User: The surface to be covered on the YjcQ protein is a patch of helices, strands and connecting loops. The binder is a nanobody, numbered sequentially along its chain.

Target sequence: MAKDDYFKIVYVILKELYGCRKANQRIDLEAISPKRFNVEAGYLLSILEELLENGYVKGFIVKYSKTGKYVMNLEEIEITMNGIEYLQENSKMKQIYEMAKEIKDFIPGM

Starting binder: DVQLQASGGGSVQAGGSLRLSCVASQNISRMSDAGWYRQVPGSQRERVALIWDGLIVLAGSVEGRFTISRDNAKNSIYLQMNNLKPEDSAVYYCRAESYFDYWGQGTQVTVSS

Co-folded model of the target and the binder:
Amino acid sequence: MAKDDYFKIVYVILKELYGCRKANQRIDLEAISPKRFNVEAGYLLSILEELLENGYVKGFIVKYSKTGKYVMNLEEIEITMNGIEYLQENSKMKQIYEMAKEIKDFIPGM
Amino acid sequence: DVQLQASGGGSVQAGGSLRLSCVASQNISRMSDAGWYRQVPGSQRERVALIWDGLIVLAGSVEGRFTISRDNAKNSIYLQMNNLKPEDSAVYYCRAESYFDYWGQGTQVTVSS
């Protein structure tokens, strides 16, 4: 089982979907599959549900049955405006982290 | 190497039921992804139902009518098809995936009114 990398997975999902939206293409489900991330399907579902609940993605439905959870129309998943905004903030946070790391390396006598 | 054998197709009247079976030659217990696709001549193959590990992913057009399941002890994937409609007529293919993408040969389903 892969190590827990929750926000990295969120970032990749949103980035893939944003790329699809810019290219006017539907997502290839393999790009956001449990196999892609080497994680349990239940864990991936929990991430997808949270993205849906926060309004970062749309287009699919999660349902419960006697045999467990299932997902309908997942191939219709799309990133929302809120999701795009979230993705942009995470990109800035990554850049800020890398800049802070480099600034620390260049501080003389420290 | 894994080989998939699909069966259970046939002719049925609208409203009827069929159960498709897909038997793998070996090692299906290590395959996380399994599913059923269908194709009408002249169209691209479309996804009907998938099992991603334990997560079921369905096409909206078959909700409430089709059920996918897997029996690892029998190396089999099933599609229970109820309340069949003429638009369900197609060749149904099973698929299993790990490192390699394995497809069955297909089984014809014909639904008449």

What can we know about this pair?

Reply: Nothing here has been made or tested, so structures and binding effects alike are predictions. The starting binder, our first parent sequence, has no reliable modelled placement on the target.

User: Would D33E+L55Y+S98G make the binder better?

Reply: Probably not; it looks worse. These swaps lengthen an acid in CDR1, add a ring in CDR2 and remove a side chain in CDR3. Neither version docks convincingly, so contacts can't explain the decline.

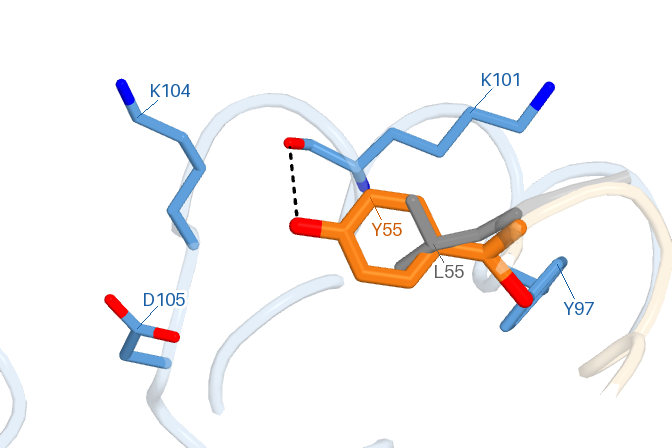
L55Y near target Tyr97, Lys101, Lys104 and Asp105, with the old binder overlaid on the new pose, the old side chain gray, the new orange and the target blue. Dashes in these pictures mark polar contacts in a single prediction; some don't hold up in repeat predictions, and the text doesn't count them.

User: Does A59R bring about stronger binding than the parent sequence has?

Reply: Yes, stronger binding is predicted. A credible pose appears, with Arg59 in CDR2 forming a salt bridge to target Glu75. Alanine offers neither the reach nor the charge, so this pairing plausibly helps anchor the binder. A59R carries forward.

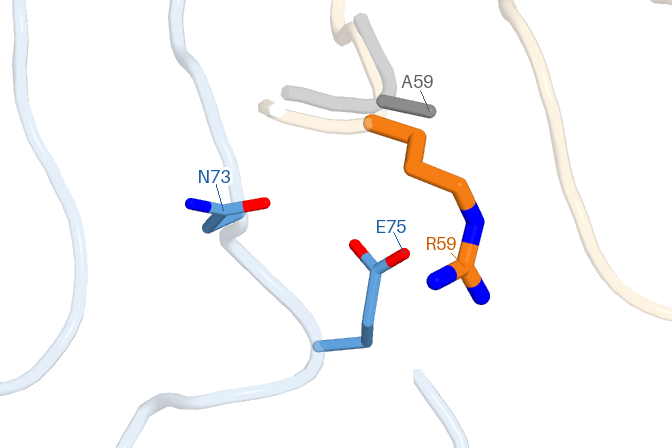
A59R with target Asn73 and Glu75.

User: Does D53M cost us anything in binding?

Reply: Yes, a great deal of predicted binding is lost. Asp53 in CDR2 only grazes target Ala41, yet methionine leaves no dependable pose. So light a contact doesn't explain the loss, though this spot may prefer a short polar residue.

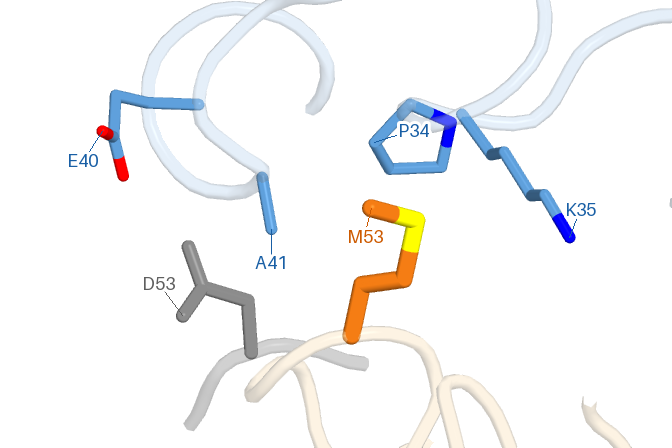
D53M with target Pro34, Lys35, Glu40 and Ala41.

User: Is W52Y+R59H an upgrade over the parent sequence?

Reply: No, it's predicted to be a large downgrade. Trp52 in CDR2 nestles against target Leu29, Ser33, Pro34, Leu44 and Leu74, and Arg59 pairs with Glu75; the variant has no settled placement. Tyrosine offers less hydrophobic surface, and histidine is shorter and mostly uncharged, so either could be responsible.

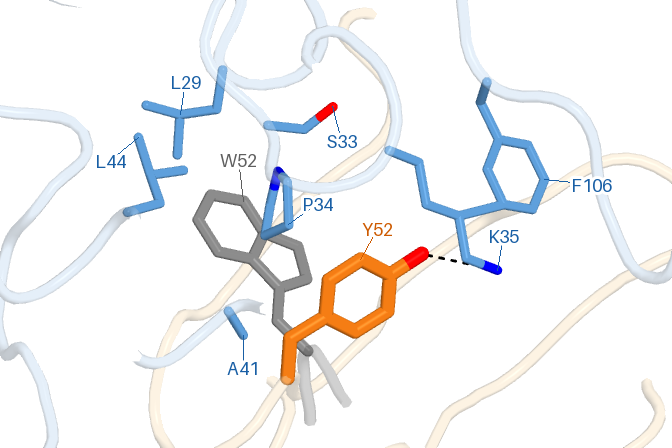
W52Y with target Leu29, Ser33, Pro34 and Leu44.

User: Does binding survive V57Y intact?

Reply: No, it weakens sharply in the model. Val57 in CDR2 rests against target Leu74, and with tyrosine the pose becomes uncertain. The ring is probably too bulky for a site suited to a compact hydrophobic group.

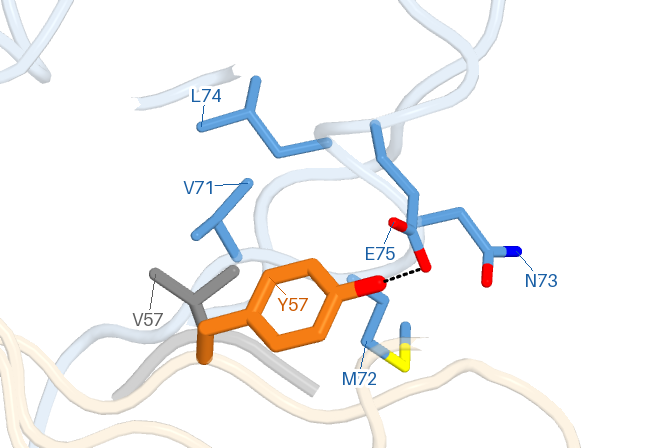
V57Y with target Val71, Asn73 and Leu74.

User: Would V57N+R59I+E97S make the binder better?

Reply: Probably not; it looks worse, and no trustworthy pose remains. The swaps put a polar group in place of the valine on target Leu74 and remove the arginine paired with Glu75. They also remove CDR3's Glu97, which bridges to target Lys35 but sits uncomfortably near Glu30. Their effects can't be separated.

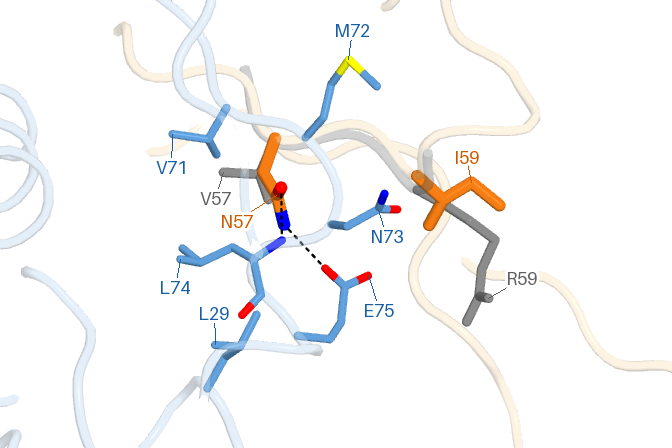
V57N and R59I with target Val71, Leu74 and Glu75.

User: Does D33G+V57I bring about stronger binding?

Reply: Yes, the model expects stronger binding. Asp33 in CDR1 lies near the like-charged target Glu30, while glycine makes no lasting contact. Ile57 keeps valine's hold on target Leu74, although binder Leu55 slips off Val71. Less repulsion or a fuller hydrophobic fit could account for the gain. Both swaps join the parent sequence.

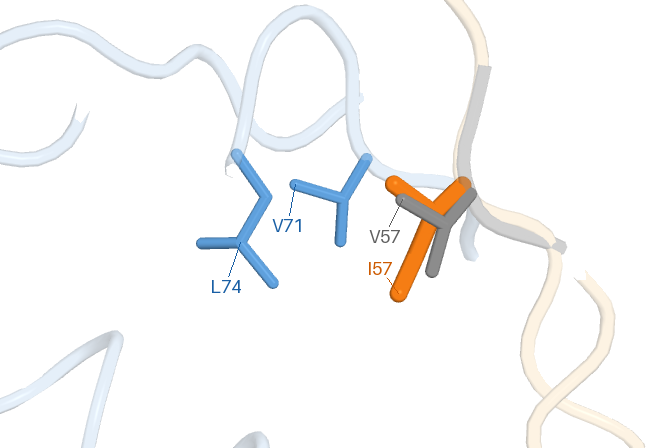
V57I with target Val71 and Leu74.

User: Does L58Y cost us anything?

Reply: Yes, predicted binding drops. Leu58 in CDR2 leans on target Tyr70 and forms backbone hydrogen bonds with Val71 and Asn73. Tyrosine keeps these and adds Met72, but binder Leu55 loses its packing on target Ala41, and framework Glu63 its packing on Tyr70. The ring may unsettle its neighbors.

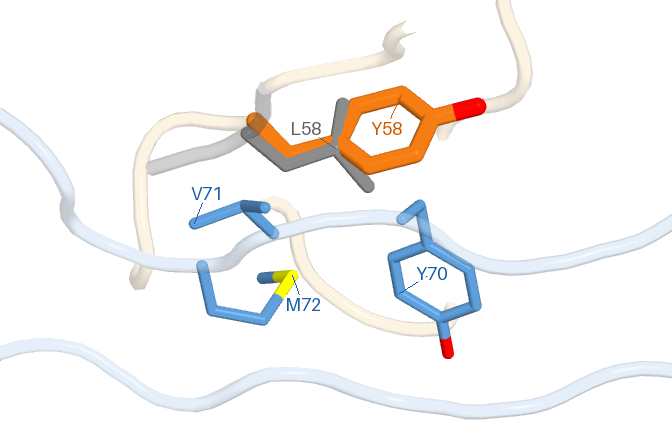
L58Y with target Tyr70, Val71 and Met72.

User: Is G54D an upgrade?

Reply: Yes, it's a predicted upgrade, and it stays. Neither residue at this CDR2 position touches the target consistently. Elsewhere, binder Arg95 gains a salt bridge to target Glu30 and binder Glu97 a hydrogen bond to Ser33, while binder Ser98 loses a backbone hydrogen bond to Lys35. The benefit seems indirect, perhaps through loop shape.

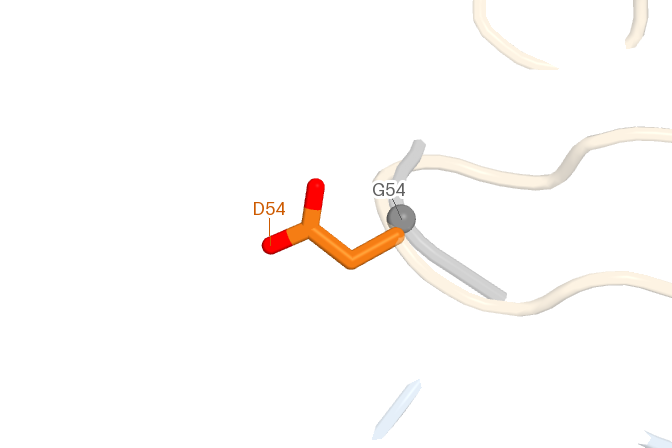
G54D, with no target residue near enough to draw.

User: Does binding survive L58Y intact now that Asp54 is present?

Reply: No, it's again predicted to weaken. Tyrosine keeps leucine's contacts and adds target Met72, but binder Glu63 once more comes off target Tyr70. An extra contact need not repay what is disturbed nearby.

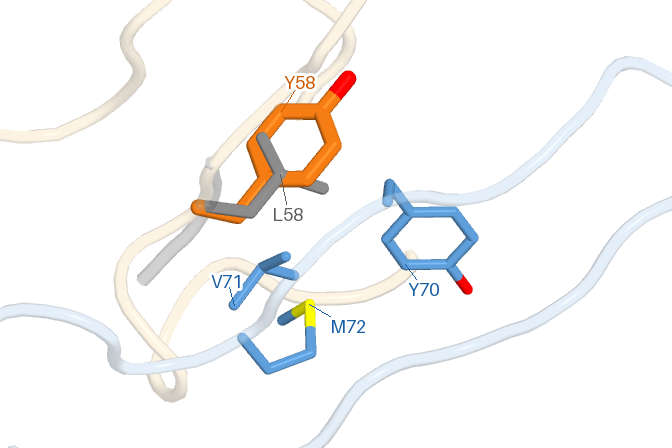
L58Y in the Asp54 binder, with target Tyr70, Val71 and Met72.

User: Would I56G+L58Y+D101S make the binder better?

Reply: Probably, yes. In CDR2, Gly56 gives up isoleucine's packing on target Tyr70 but keeps the backbone hydrogen bond to Val71, while Tyr58 touches Tyr70 and Met72. Position 101 in CDR3 has no regular contact either way. Framework Arg47 gains a salt bridge to target Glu75, and binder Ile57 now reaches Val71.

Trimming position 56 may make room for the tyrosine, though no variant separates that from D101S. All three swaps carry forward.

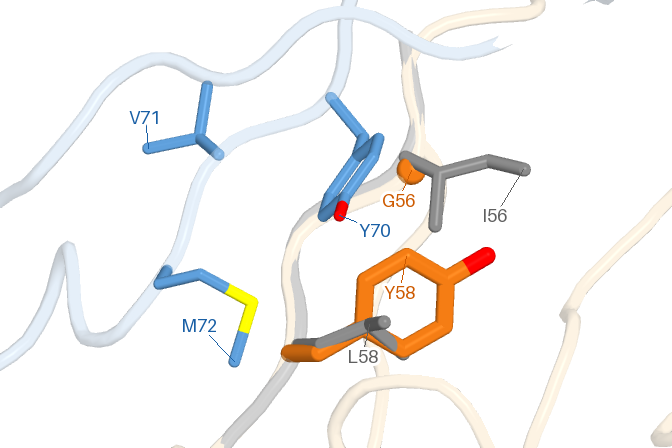
I56G and L58Y with target Tyr70, Val71 and Met72.

User: Does L55I bring about stronger binding?

Reply: No; predicted binding roughly matches the parent sequence, which stays. Leu55 lies against target Leu45, Tyr70 and Val71, whereas isoleucine meets Ala41 and Leu45, and binder Arg47 loses its bridge to Glu75. This hydrophobic spot seems to accept either shape.

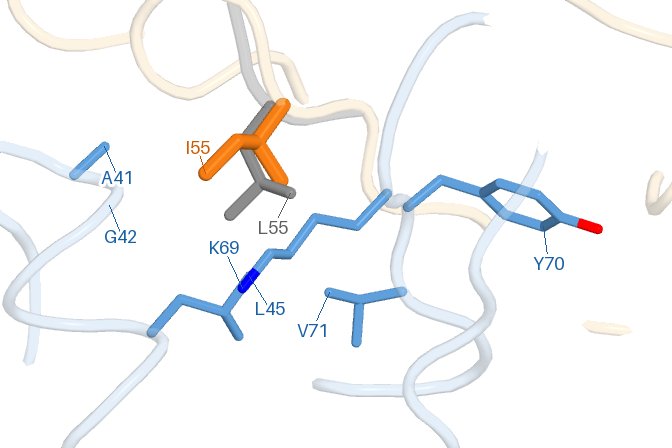
L55I with target Ala41, Leu45, Tyr70 and Val71.

User: Does S32K+I57R cost us anything?

Reply: Yes, the predicted loss is large, and the binder no longer docks reliably. Ser32 in CDR1 touches target Lys35, where lysine would bring like charges together. Ile57 sits on target Val71 and Leu74, poor partners for a long, charged arginine. Either mismatch could contribute.

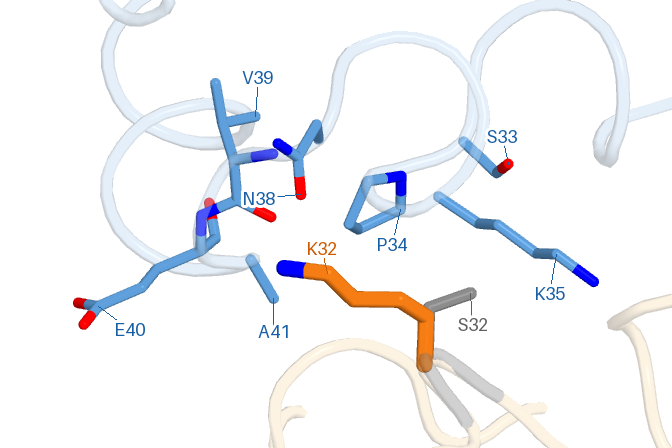
S32K, overlaid on the earlier design's pose, with target Ser33, Pro34 and Lys35.

User: Is D53G+L55I+I57V an upgrade?

Reply: No, it's a downgrade in the model. By now Asp53 presses on target Ala41 and hydrogen-bonds to its backbone, whereas glycine only brushes it. Ile55 trades target Tyr70 and Val71 for Ala41, and Val57 still meets Val71 and Leu74. Since L55I alone looks neutral, the lost hydrogen bond and the smaller residue at 57 are the likelier causes.

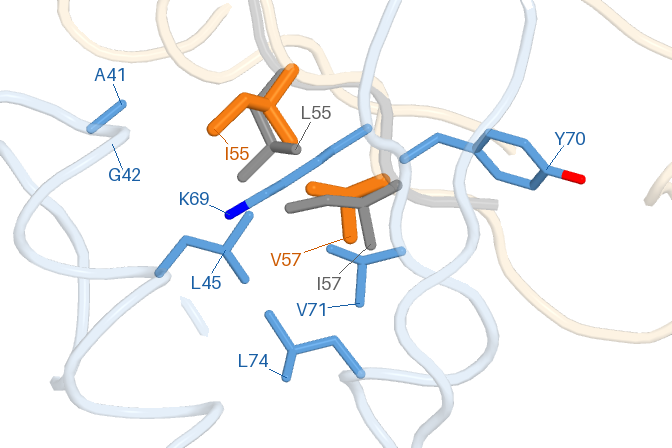
L55I and I57V with target Ala41, Leu45, Val71 and Leu74.

User: Does binding survive I57V+E97F intact?

Reply: No, it's expected to weaken greatly. Val57 retains target Val71 and Leu74. Phe97 still touches target Glu30 and ends glutamate's repulsion there, but loses the hydrogen bond to Ser33. A hydrophobic ring may suit this polar area badly, though the valine's share is unknown.

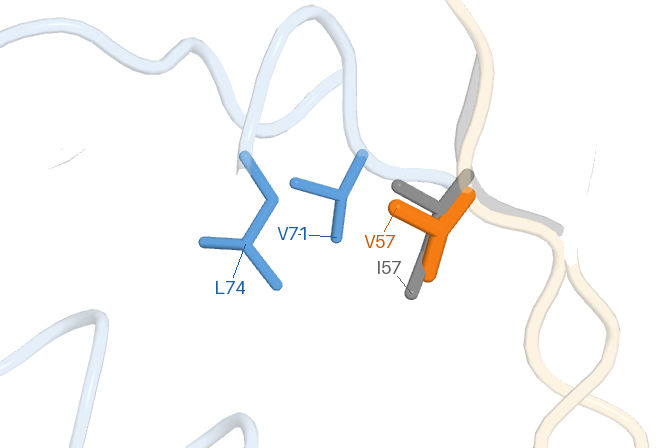
I57V with target Val71 and Leu74.

User: Would A34I+L55I make the binder better?

Reply: Probably not; it looks unchanged, so the parent sequence stands. Position 34 in CDR1 stays clear of steady contact, and Ile55 again settles on target Ala41 and Leu45. Binder Glu63 and Glu97 lose their hydrogen bonds to target Tyr70 and Ser33 at no evident cost, so losing the Ser33 bond may not explain the previous variant's fall.

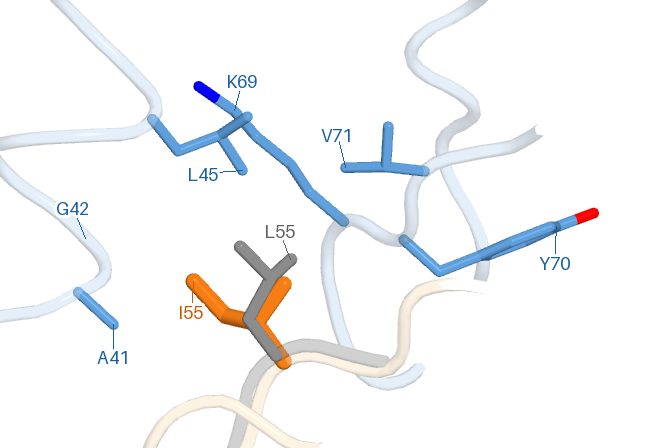
L55I in the Ile34 variant, with target Ala41, Leu45, Tyr70 and Val71.

User: Which design comes out best overall?

Reply: The one carrying D33G+G54D+I56G+V57I+L58Y+A59R+D101S. Its predicted binding is far better than the start's, with moderate confidence in the interface.

Final binder: DVQLQASGGGSVQAGGSLRLSCVASQNISRMSGAGWYRQVPGSQRERVALIWDDLGIYRGSVEGRFTISRDNAKNSIYLQMNNLKPEDSAVYYCRAESYFSYWGQGTQVTVSS

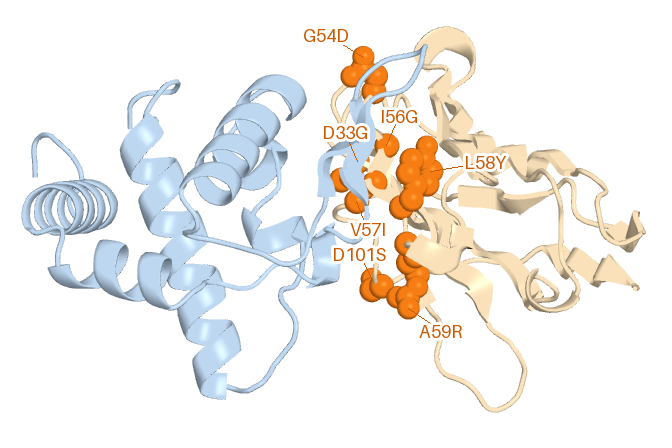
The whole final complex, with the target pale blue, the binder pale orange and side chains that differ from the start as orange spheres.

User: What does this target want from a binder?

Reply: The predictions favor an interface carried by CDR2. They keep a large aromatic, Trp52, against the target's Leu29, Pro34, Leu44 and Leu74, with leucine or isoleucine at binder position 55 and compact, hydrophobic isoleucine at 57. Binder residues 56 and 58 bond backbone to backbone with target Val71, and 58 with Asn73 too. Tyrosine at 58 is favored only alongside Gly56 and Ser101.

Around that core, they favor Arg59 facing target Glu75, short polar Asp53 at Ala41, and Asp54 for its apparently indirect help. Binder Glu97 is best left in place near target Ser33.

They disfavor methionine at binder position 53 and tyrosine at 57. With less certainty, since these swaps come in groups, they also argue against shrinking Trp52, replacing Arg59, polar or charged residues at 57, phenylalanine at 97, an acid at 33 near target Glu30, and lysine at 32 beside target Lys35.